# Designing an antibody Fv against a Pseudomonas NIPSNAP family protein

The target is a NIPSNAP family containing protein from Pseudomonas, possibly one domain of it: MITCHVKYIVDPFQLPAFEAYSRQWIGLVTRMGGQHHGYFLPAEGANNIAYCLFSFPSLAAYEQYRRQAETDPECIAAVATATEQRFILSYERSFLKPLLG

The starting Fv, numbered sequentially along each chain: VH: DVQLQESGPGLVKPSQSLSLTCSVTGYSISSGYVWSWIRQFPGNKLEWMGYISPRGRTNFNPSLKSRFSITRDTSKNQFFLKLNSVTTEDTATYYCTREELFNIAFAFWGQGTSVTVSS VL: DIQLTQTTSSLSASLGDRVTISCRASQDINGVVNWYQQKPDGTVKLLIYYASNLHSGVPSRFTASGSGRDYSLAISNLEQEDIATYFCQQYGRRSFTFGGGTKLEIK

Modelled complex:
């Protein structure tokens, strides 16, 4: 089991657009074999930082998901919209070993 | 793996139009990335000129918008700069670039092409 | 427009030294700063994105920090290949702007 952690720097004036993008990706990751643990949006404190976490059985499974997403019409459209609207300013991806309960 | 290369005339006369080509190999210009033109003036000052998106939408530096356009030919995997009514102040080295996905930063640069505007 | 000022236009240092290059914005930019290296032959590479994140393939002797209006790039254990001009750049809601550059020479 491997967990992908993503830290997003978002445009605080486009949070509704980032939220719509996030809801879409919860479904897309799940459809492609991942377990999504959710997005965590700005609430108090900084208004421009968001996180998400999702897991796959292995890095090999994650790589298969990445390749599938590159040709999936819904994934392509979601990425193009985000790229053109520029509500994601930066992101950093990390792969973590989960330690649960 | 992705490579960008600028080409075009090195000398243009004032009041004419400057046209440059960016040839891209190793990746399709219509896939998920943003492609830009950036120029560097004598004295090292860098200026972003504009970009074209994966679906062909353009955005330009406001200081250039009436003189400047970006187009593309996806079948040749090329995008183009056109700058009208040039003056000596447009003398610069011109670079084409690609951003990283979701990191708004110019991660890949061509070698640059020098353009002189002179009578 | 947001102006970026690199007050030091050139630096001279020895191999093995540590240097710091400063970049000041005309207003708060909340860490939306990148750093680039331009070699003498004109080739440009991204070093740092979003204030402090190291771009893939960049040696760990490059570090960067800052907040608000003030940002810096540090290079430790200087090597011959570090001879270059270094630019900061911000991404704003309207357009991109660059600092004027800091040329690094090694004796």
């Amino acid at each position: 089991m491997i967990t992908c952690h993503v830290k997003y720097i978002v445009d605080p004036f486009q949070l509704p657009a980032f939220e719509a993008y996030s809801r879409q990706w919860i479904g897309l990751v799940t459809r492609m074999g991942g377990q999504h643990h959710g997005y965590f949006l700005p609430a108090e404190g900084a208004n421009n930082i968001a996180y998400c976490l999702f897991s796959f059985p292995s890095l090999a499974a994650y790589e298969q998901y990445r390749r599938q997403a590159e040709t999936d019409p819904e994934c392509i459209a979601a990425v193009a919209t985000a790229t053109e609207q520029r509500f994601i300013l930066s992101y950093e991806r990390s792969f973590l070993k989960p330690l649960l309960g | 793996d992705v490579q960008l290369q600028e080409s075009g005339p090195g000398l243009v006369k004032p009041s004419q139009s400057l046209s440059l080509t960016c040839s891209v190999t190793g990746y399709s210009i219509s896939s998920g990335y943003v492609w830009s033109w950036i120029r560097q003036f004598p004295g090292n000052k860098l200026e972003w000129m504009g970009y074209i998106s994966p679906r062909g939408r353009t955005n330009f530096n406001p200081s250039l918008k009436s003189r400047f356009s970006i187009t593309r030919d996806t079948s040749k995997n090329q995008f183009f700069l056109k700058l009208n009514s040039v003056t000596t102040e447009d003398t610069a080295t011109y670079y084409c670039t690609r951003e990283e996905l979701f990191n708004i930063a110019f991660a890949f640069w061509g070698q640059g092409t020098s353009v002189t505007v002179s009578s | 427009d947001i102006q970026l000022t690199q007050t030091t236009s050139s630096l001279s240092a020895s191999l093995g030294d540590r240097v710091t290059i400063s970049c000041r914005a005309s207003q708060d930019i909340n860490g939306v700063v990148n750093w680039y290296q331009q070699k003498p032959d004109g080739t440009v590479k991204l070093l740092i994105y979003y204030a402090s994140n190291l771009h893939s393939g960049v040696p760990s002797r490059f570090t960067a920090s800052g907040s608000g209006r003030d940002y810096s790039l540090a290079i430790s254990n200087l090597e011959q290949e570090d001879i270059a001009t270094y630019f900061c750049q911000q991404y704003g809601r309207r357009s991109f702007t660059f600092g004027g550059g800091t040329k690094l020479e090694i004796k």

All structures and binding effects here are computed, and would need experiments to confirm them.

## Step 1: light-chain Asn53 to leucine

According to the prediction, leucine in place of light-chain Asn53 leaves the binder no better or worse at holding the target. This CDR-L2 asparagine only grazes target Glu92. Leucine packs against it but cannot complement its charge, and heavy-chain Asn103 loses a hydrogen bond to target Ser90. The starting design remains the running best.

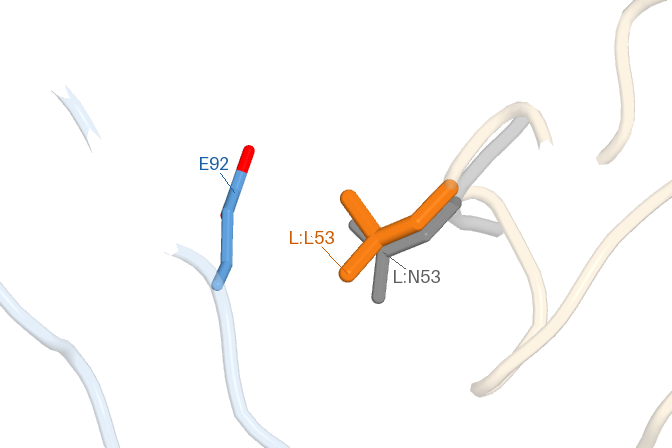
Leucine in place of light-chain Asn53 near target Glu92, with the old side chain gray, the new one orange and target residues blue. Only one of the repeated predictions is pictured each time, with dashes for its possible hydrogen bonds; the discussion ignores those that don't recur across predictions.

## Step 2: heavy-chain Glu99 to tyrosine

Tyrosine in place of heavy-chain Glu99 is likely a major setback. From CDR-H3, the glutamate forms a salt bridge with Arg86 in a target loop. The variant cannot be placed reliably on the target, plausibly because a bulky, neutral ring cannot replace that charge pairing. Glu99 stays.

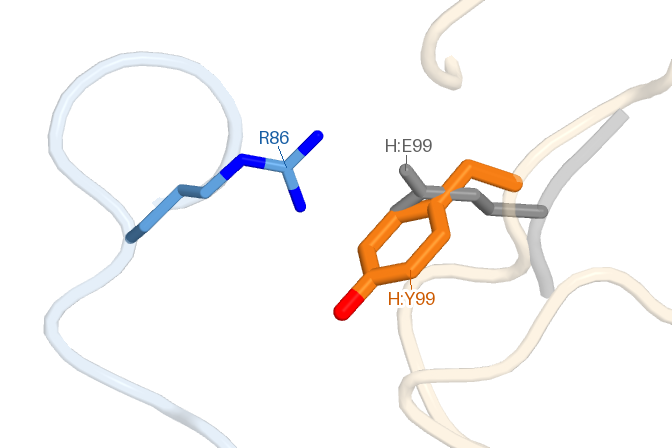
Tyrosine in place of heavy-chain Glu99 near target Arg86, with the variant laid onto the earlier design's pose.

## Step 3: heavy-chain Ser53 to asparagine and Arg57 to glycine

Carrying asparagine in place of heavy-chain Ser53 and glycine in place of heavy-chain Arg57, the binder probably binds no differently from the running best. Both CDR-H2 residues originally engage target Glu84, serine through a hydrogen bond and arginine through a salt bridge. Asparagine merely packs there, and glycine loses contact. A new backbone hydrogen bond from heavy-chain Gly32 to target Thr83 may compensate. Neither substitution is kept.

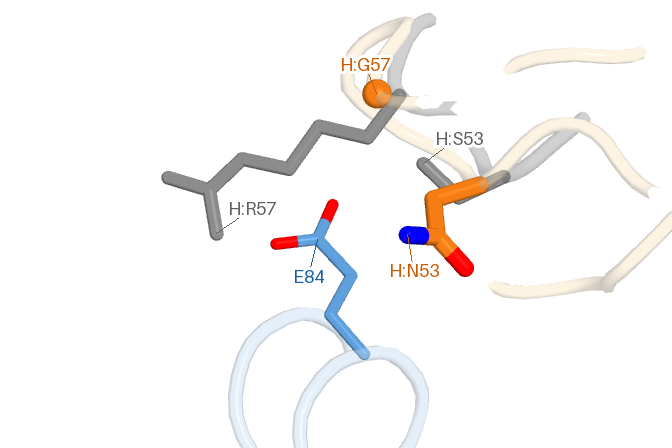
Asparagine and glycine in place of heavy-chain Ser53 and Arg57, with target Glu84.

## Step 4: heavy-chain Asn103 to arginine, light-chain Tyr50 to tryptophan

Arginine in place of heavy-chain Asn103 and tryptophan in place of light-chain Tyr50 are evaluated together, and the predicted effect on binding is favorable. In CDR-H3, asparagine hydrogen-bonds to Ser90 and the Tyr91 backbone on a target strand. The longer, positive arginine gives up the Ser90 bond, keeps the other, packs on target Tyr91 and forms a salt bridge with target Glu92.

In CDR-L2, tryptophan retains tyrosine's packing on target Ile9 and Ser90 and adds Leu89. Light-chain Tyr49 also engages target Glu92, while heavy-chain Phe102 loses a backbone bond to target Tyr91. Either substitution could explain the gain, and both enter the new running best.

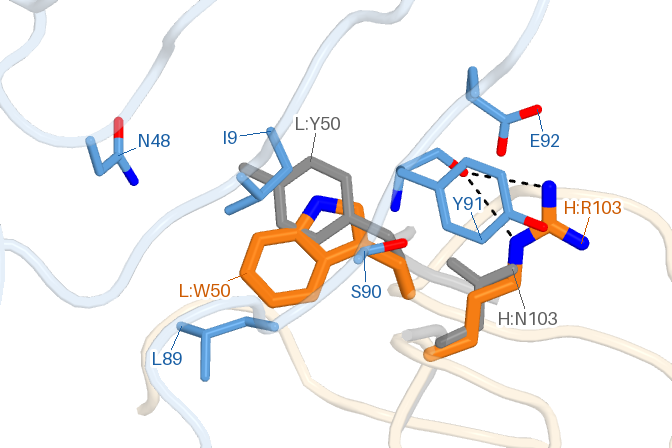
Arginine in place of heavy-chain Asn103 and tryptophan in place of light-chain Tyr50, with target Ile9, Leu89, Ser90, Tyr91 and Glu92.

## Step 5: heavy-chain Arg55 to tyrosine

With tyrosine in place of heavy-chain Arg55, predicted binding comes out much weaker than for the running best. This CDR-H2 arginine lies along a target helix, hydrogen-bonding to Thr81 and holding Glu84 through a salt bridge and a backbone hydrogen bond. Tyrosine packs on target Ala80, Thr83 and Glu84 but makes none of those polar links, which suggests packing alone is insufficient here. Arg55 stays.

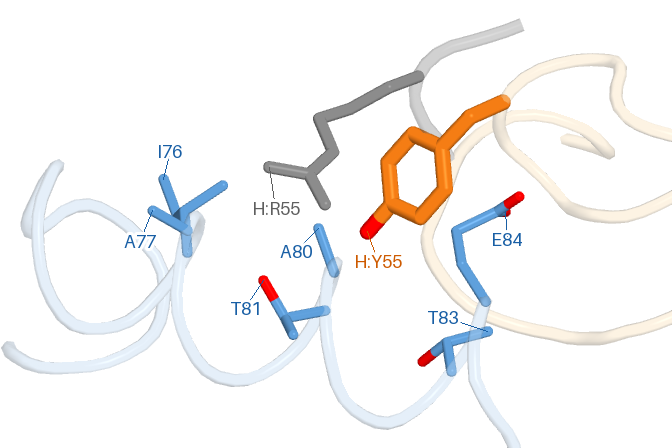
Tyrosine in place of heavy-chain Arg55, with target Ala80, Thr81, Thr83 and Glu84.

## Step 6: light-chain Tyr91 to aspartate

According to the prediction, aspartate in place of light-chain Tyr91 makes the binder far worse at holding the target. The CDR-L3 ring packs against target Arg86. Aspartate might seem a natural partner for arginine, but it makes no lasting contact, perhaps because it is too short. Heavy-chain Arg103 and light-chain Tyr49 also let go of target Glu92. The tyrosine is retained.

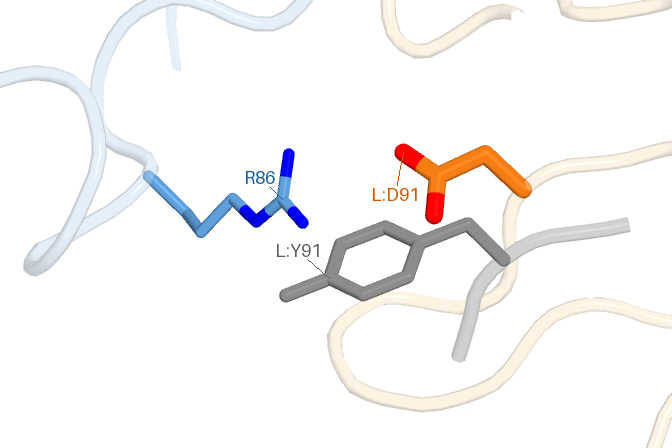
Aspartate in place of light-chain Tyr91, with target Arg86.

## Step 7: heavy-chain Arg55 to tyrosine and Arg103 to glutamine

Tyrosine in place of heavy-chain Arg55, together with glutamine in place of heavy-chain Arg103, is likely a large setback. Tyrosine again offers the target helix only packing. Neutral glutamine hydrogen-bonds to target Ser90, abandoning arginine's contacts with target Tyr91 and Glu92. Since the tyrosine fares badly alone, glutamine's share is unclear. Both arginines stay.

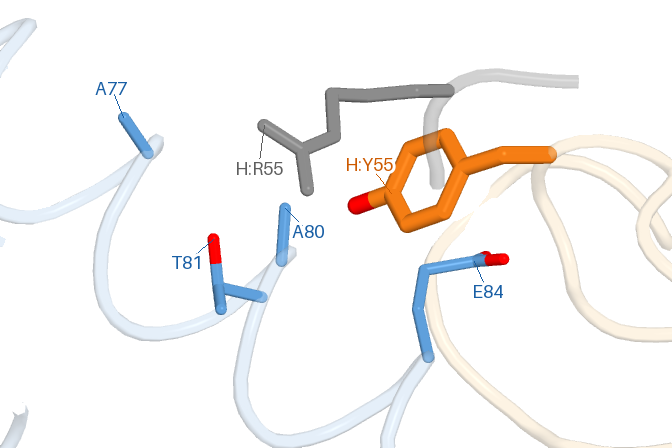
Tyrosine in place of heavy-chain Arg55, with target Ala77, Ala80, Thr81 and Glu84.

## Step 8: heavy-chain Tyr27 to asparagine, light-chain Tyr49 to tryptophan

Carrying asparagine in place of heavy-chain Tyr27 and tryptophan in place of light-chain Tyr49, the binder is probably weaker than the running best. Position 27, in CDR-H1, has no stable target contact either way. The framework residue Tyr49 packs on and hydrogen-bonds to target Glu92, whereas tryptophan, lacking the hydroxyl, rests on target Ser90. Heavy-chain Arg103 loses its salt bridge too. A looser grip on Glu92 is a plausible cause, though the effects are not separated. Both substitutions are dropped.

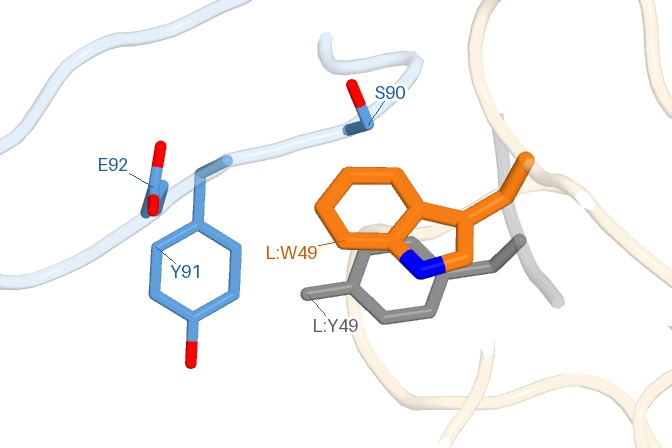
Tryptophan in place of light-chain Tyr49, with target Ser90, Tyr91 and Glu92.

## Step 9: heavy-chain Ile104 to proline, light-chain Arg93 to asparagine

For proline in place of heavy-chain Ile104 with asparagine in place of light-chain Arg93, the computed call on binding is neutral. The CDR-H3 isoleucine packs on target Arg86 and Leu89, which proline only brushes. In CDR-L3, asparagine loses arginine's faint contact with target Phe13. Heavy-chain Arg103 gains packing on target Ser90, possibly offsetting these losses. The running best is unchanged.

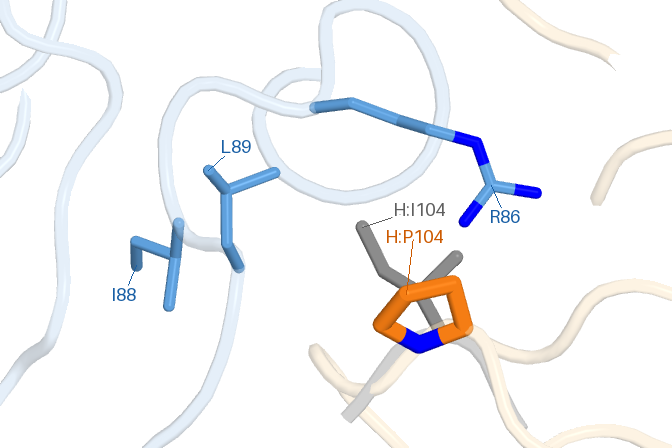
Proline in place of heavy-chain Ile104, with target Arg86, Ile88 and Leu89.

## Step 10: heavy-chain Pro54 to leucine, light-chain Phe96 to asparagine

With leucine in place of heavy-chain Pro54 and asparagine in place of light-chain Phe96, modelled binding comes out weaker than for the running best. The CDR-H2 proline packs on target Thr83, while leucine shifts to Ala80. Asparagine loses phenylalanine's light touch on target Arg86. Heavy-chain Arg55 also loses its backbone bond and packing with target Glu84. Proline's rigidity may help shape this loop, but either substitution could be responsible, and neither is kept.

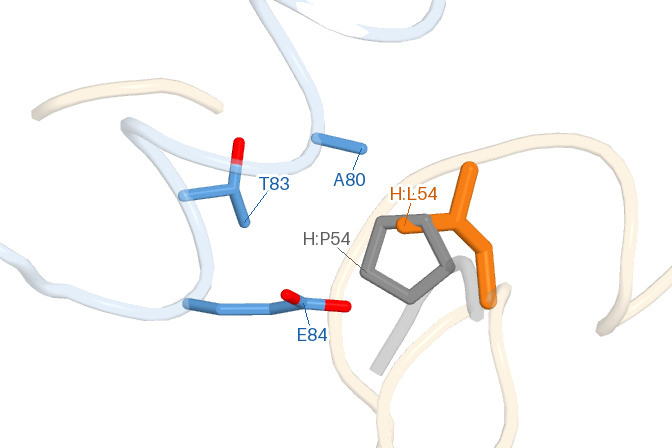
Leucine in place of heavy-chain Pro54, with target Ala80, Thr83 and Glu84.

## Step 11: heavy-chain Tyr27 and light-chain Phe96 to leucine

According to the prediction, leucine in place of both heavy-chain Tyr27 and light-chain Phe96 makes the binder worse at holding the target. Neither leucine settles against it, and only the phenylalanine touched it before, faintly, at Arg86. Direct contacts explain little. As in step 10, heavy-chain Arg55 loses its backbone bond to target Glu84, so Phe96 may support the interface indirectly. Both aromatic residues stay.

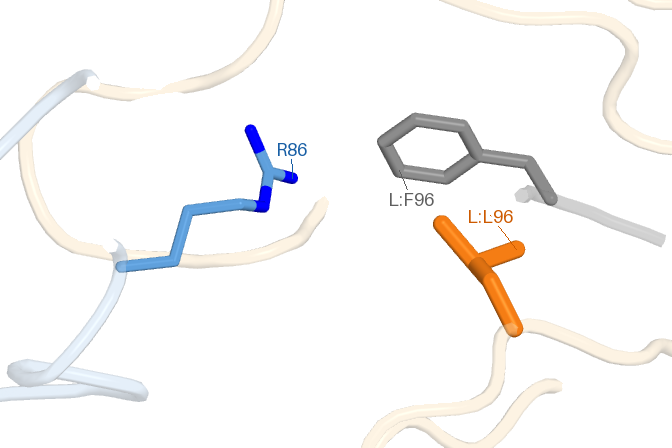
Leucine in place of light-chain Phe96, with target Arg86.

## Step 12: heavy-chain Tyr27 to histidine and Arg103 to aspartate

Histidine in place of heavy-chain Tyr27, paired with aspartate in place of heavy-chain Arg103, is likely a severe setback. No dependable bound arrangement emerges. Aspartate would put a negative charge where arginine paired with target Glu92, so repulsion is a reasonable guess. Yet every variant replacing Tyr27 has fared poorly, despite its lack of steady contact, so histidine may contribute. The pair is discarded.

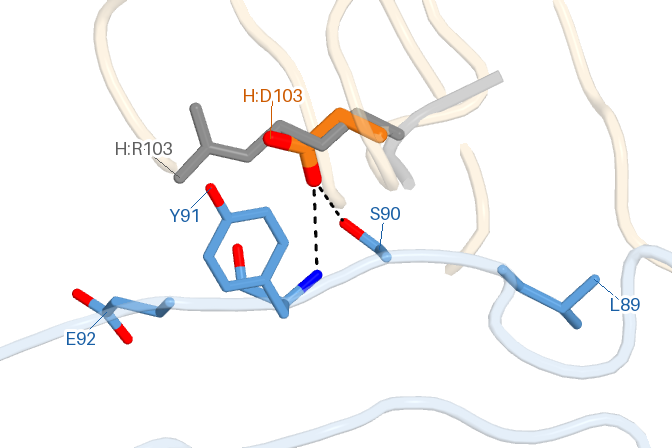
Aspartate in place of heavy-chain Arg103, with target Leu89, Ser90, Tyr91 and Glu92.

## Step 13: heavy-chain Gly32 to valine

Carrying valine in place of heavy-chain Gly32, the binder is probably stronger than the running best. The CDR-H1 glycine hardly reaches target Thr83. Valine packs against Ile76, Val79 and Ala80 on the target helix and makes a backbone hydrogen bond to Thr83. Covering this hydrophobic patch seems to outweigh the loss of heavy-chain Arg55's salt bridge with target Glu84. This becomes the running best.

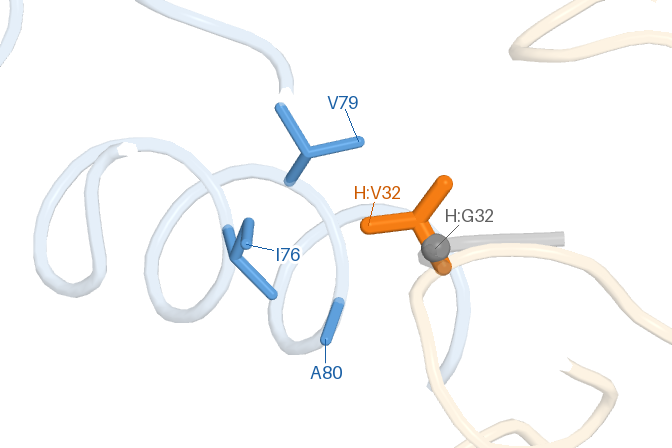
Valine in place of heavy-chain Gly32, with target Ile76, Val79 and Ala80.

## Step 14: heavy-chain Tyr51 and Leu101 to phenylalanine

Phenylalanine in place of both heavy-chain Tyr51 and Leu101 receives a strongly unfavorable call for predicted binding. Tyr51 in CDR-H2 packs on target Arg86, and Leu101 in CDR-H3 on target Val79. The variant's position on the target is too uncertain to read contacts from. Losing a hydroxyl near Arg86 or crowding the helix with a larger ring could each be costly. Neither substitution is kept.

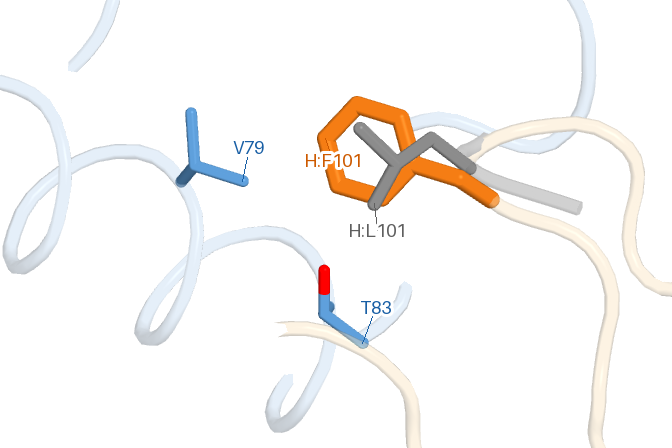
Phenylalanine in place of heavy-chain Leu101, with target Val79 and Thr83.

## Step 15: heavy-chain Pro54 to arginine, light-chain Asn53 to glutamate

With arginine in place of heavy-chain Pro54 and glutamate in place of light-chain Asn53, predicted binding comes out far weaker than for the running best. Proline now packs on target Ala80, Thr83 and Glu84, while asparagine skims target Glu92. The variant finds no convincing placement. Arginine may disturb a snug fit, or glutamate may repel Glu92. Both are set aside.

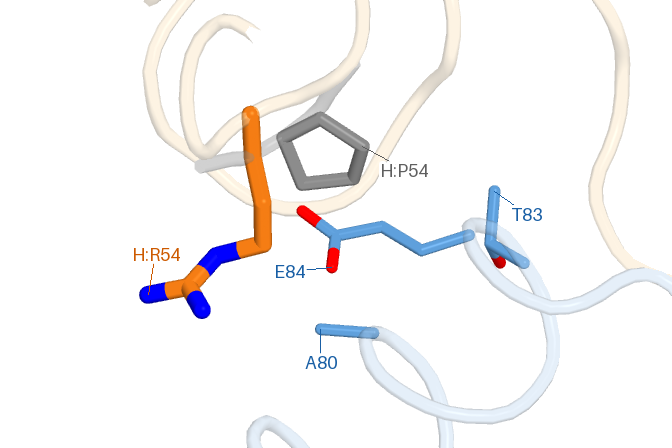
Arginine in place of heavy-chain Pro54, with target Ala80, Thr83 and Glu84.

## Step 16: light-chain Val32 to leucine and Trp50 to tyrosine

According to the prediction, leucine in place of light-chain Val32 and tyrosine in place of light-chain Trp50 make the binder better at holding the target. The CDR-L1 valine has no consistent contact, but the longer leucine reaches target Leu89. The restored tyrosine gives up that residue while still packing on target Ile9 and Ser90.

Light-chain Tyr91 moves from target Arg86 to Leu89, packing on it and hydrogen-bonding to its backbone, and heavy-chain Tyr51 gains a hydrogen bond to target Arg86. A closer fit around Leu89 may explain the gain, though neither substitution is tested alone. Both are carried forward.

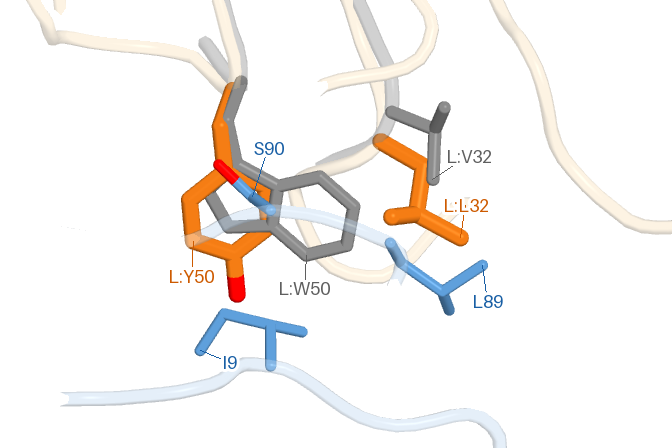
Leucine and tyrosine in place of light-chain Val32 and Trp50, with target Ile9, Leu89 and Ser90.

## The final design

Step 16 gives the overall best design, predicted to bind far better than the start, with a confidently modelled interface. Its net changes are heavy-chain Val32, heavy-chain Arg103 and light-chain Leu32.

Final sequence: VH: DVQLQESGPGLVKPSQSLSLTCSVTGYSISSVYVWSWIRQFPGNKLEWMGYISPRGRTNFNPSLKSRFSITRDTSKNQFFLKLNSVTTEDTATYYCTREELFRIAFAFWGQGTSVTVSS VL: DIQLTQTTSSLSASLGDRVTISCRASQDINGLVNWYQQKPDGTVKLLIYYASNLHSGVPSRFTASGSGRDYSLAISNLEQEDIATYFCQQYGRRSFTFGGGTKLEIK

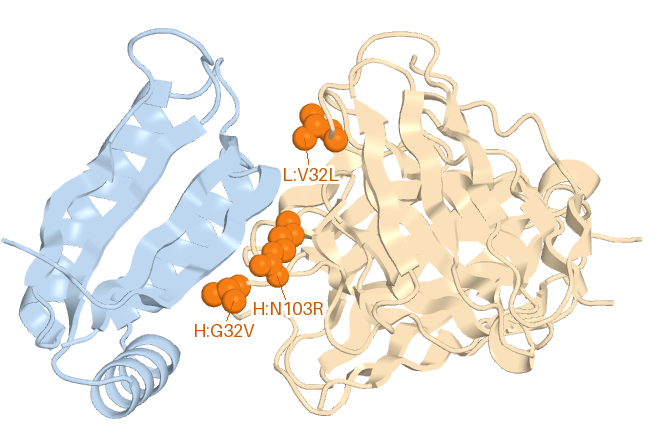
The whole final complex, with the target pale blue, the binder pale orange and side chains that differ from the start as orange spheres.

## What this target wants from a binder

Along the target's helix, the predictions favor hydrophobic cover for Ile76, Val79 and Ala80, supplied by heavy-chain Val32, with heavy-chain Leu101 and Phe102 also meeting Val79. Beside these, they favor compact heavy-chain Pro54 and hydrogen-bonding Arg55, which engages target Thr81 and Glu84. Target Arg86 suits an acidic partner, heavy-chain Glu99, with Tyr51 alongside.

On the target's strand, the favored design surrounds Leu89 with heavy-chain Ile104 and light-chain Leu32 and Tyr91, and pairs the heavy-chain Phe102 backbone with target Ser90. Target Glu92 meets a positive charge from heavy-chain Arg103 and a hydrogen bond from light-chain Tyr49.

The predictions argue against tyrosine at heavy-chain 55 or 99 and aspartate at light-chain 91. More tentatively, since the evidence comes from paired substitutions, they discourage acidic residues facing target Glu92 and replacing heavy-chain Tyr27, heavy-chain Pro54 or light-chain Phe96.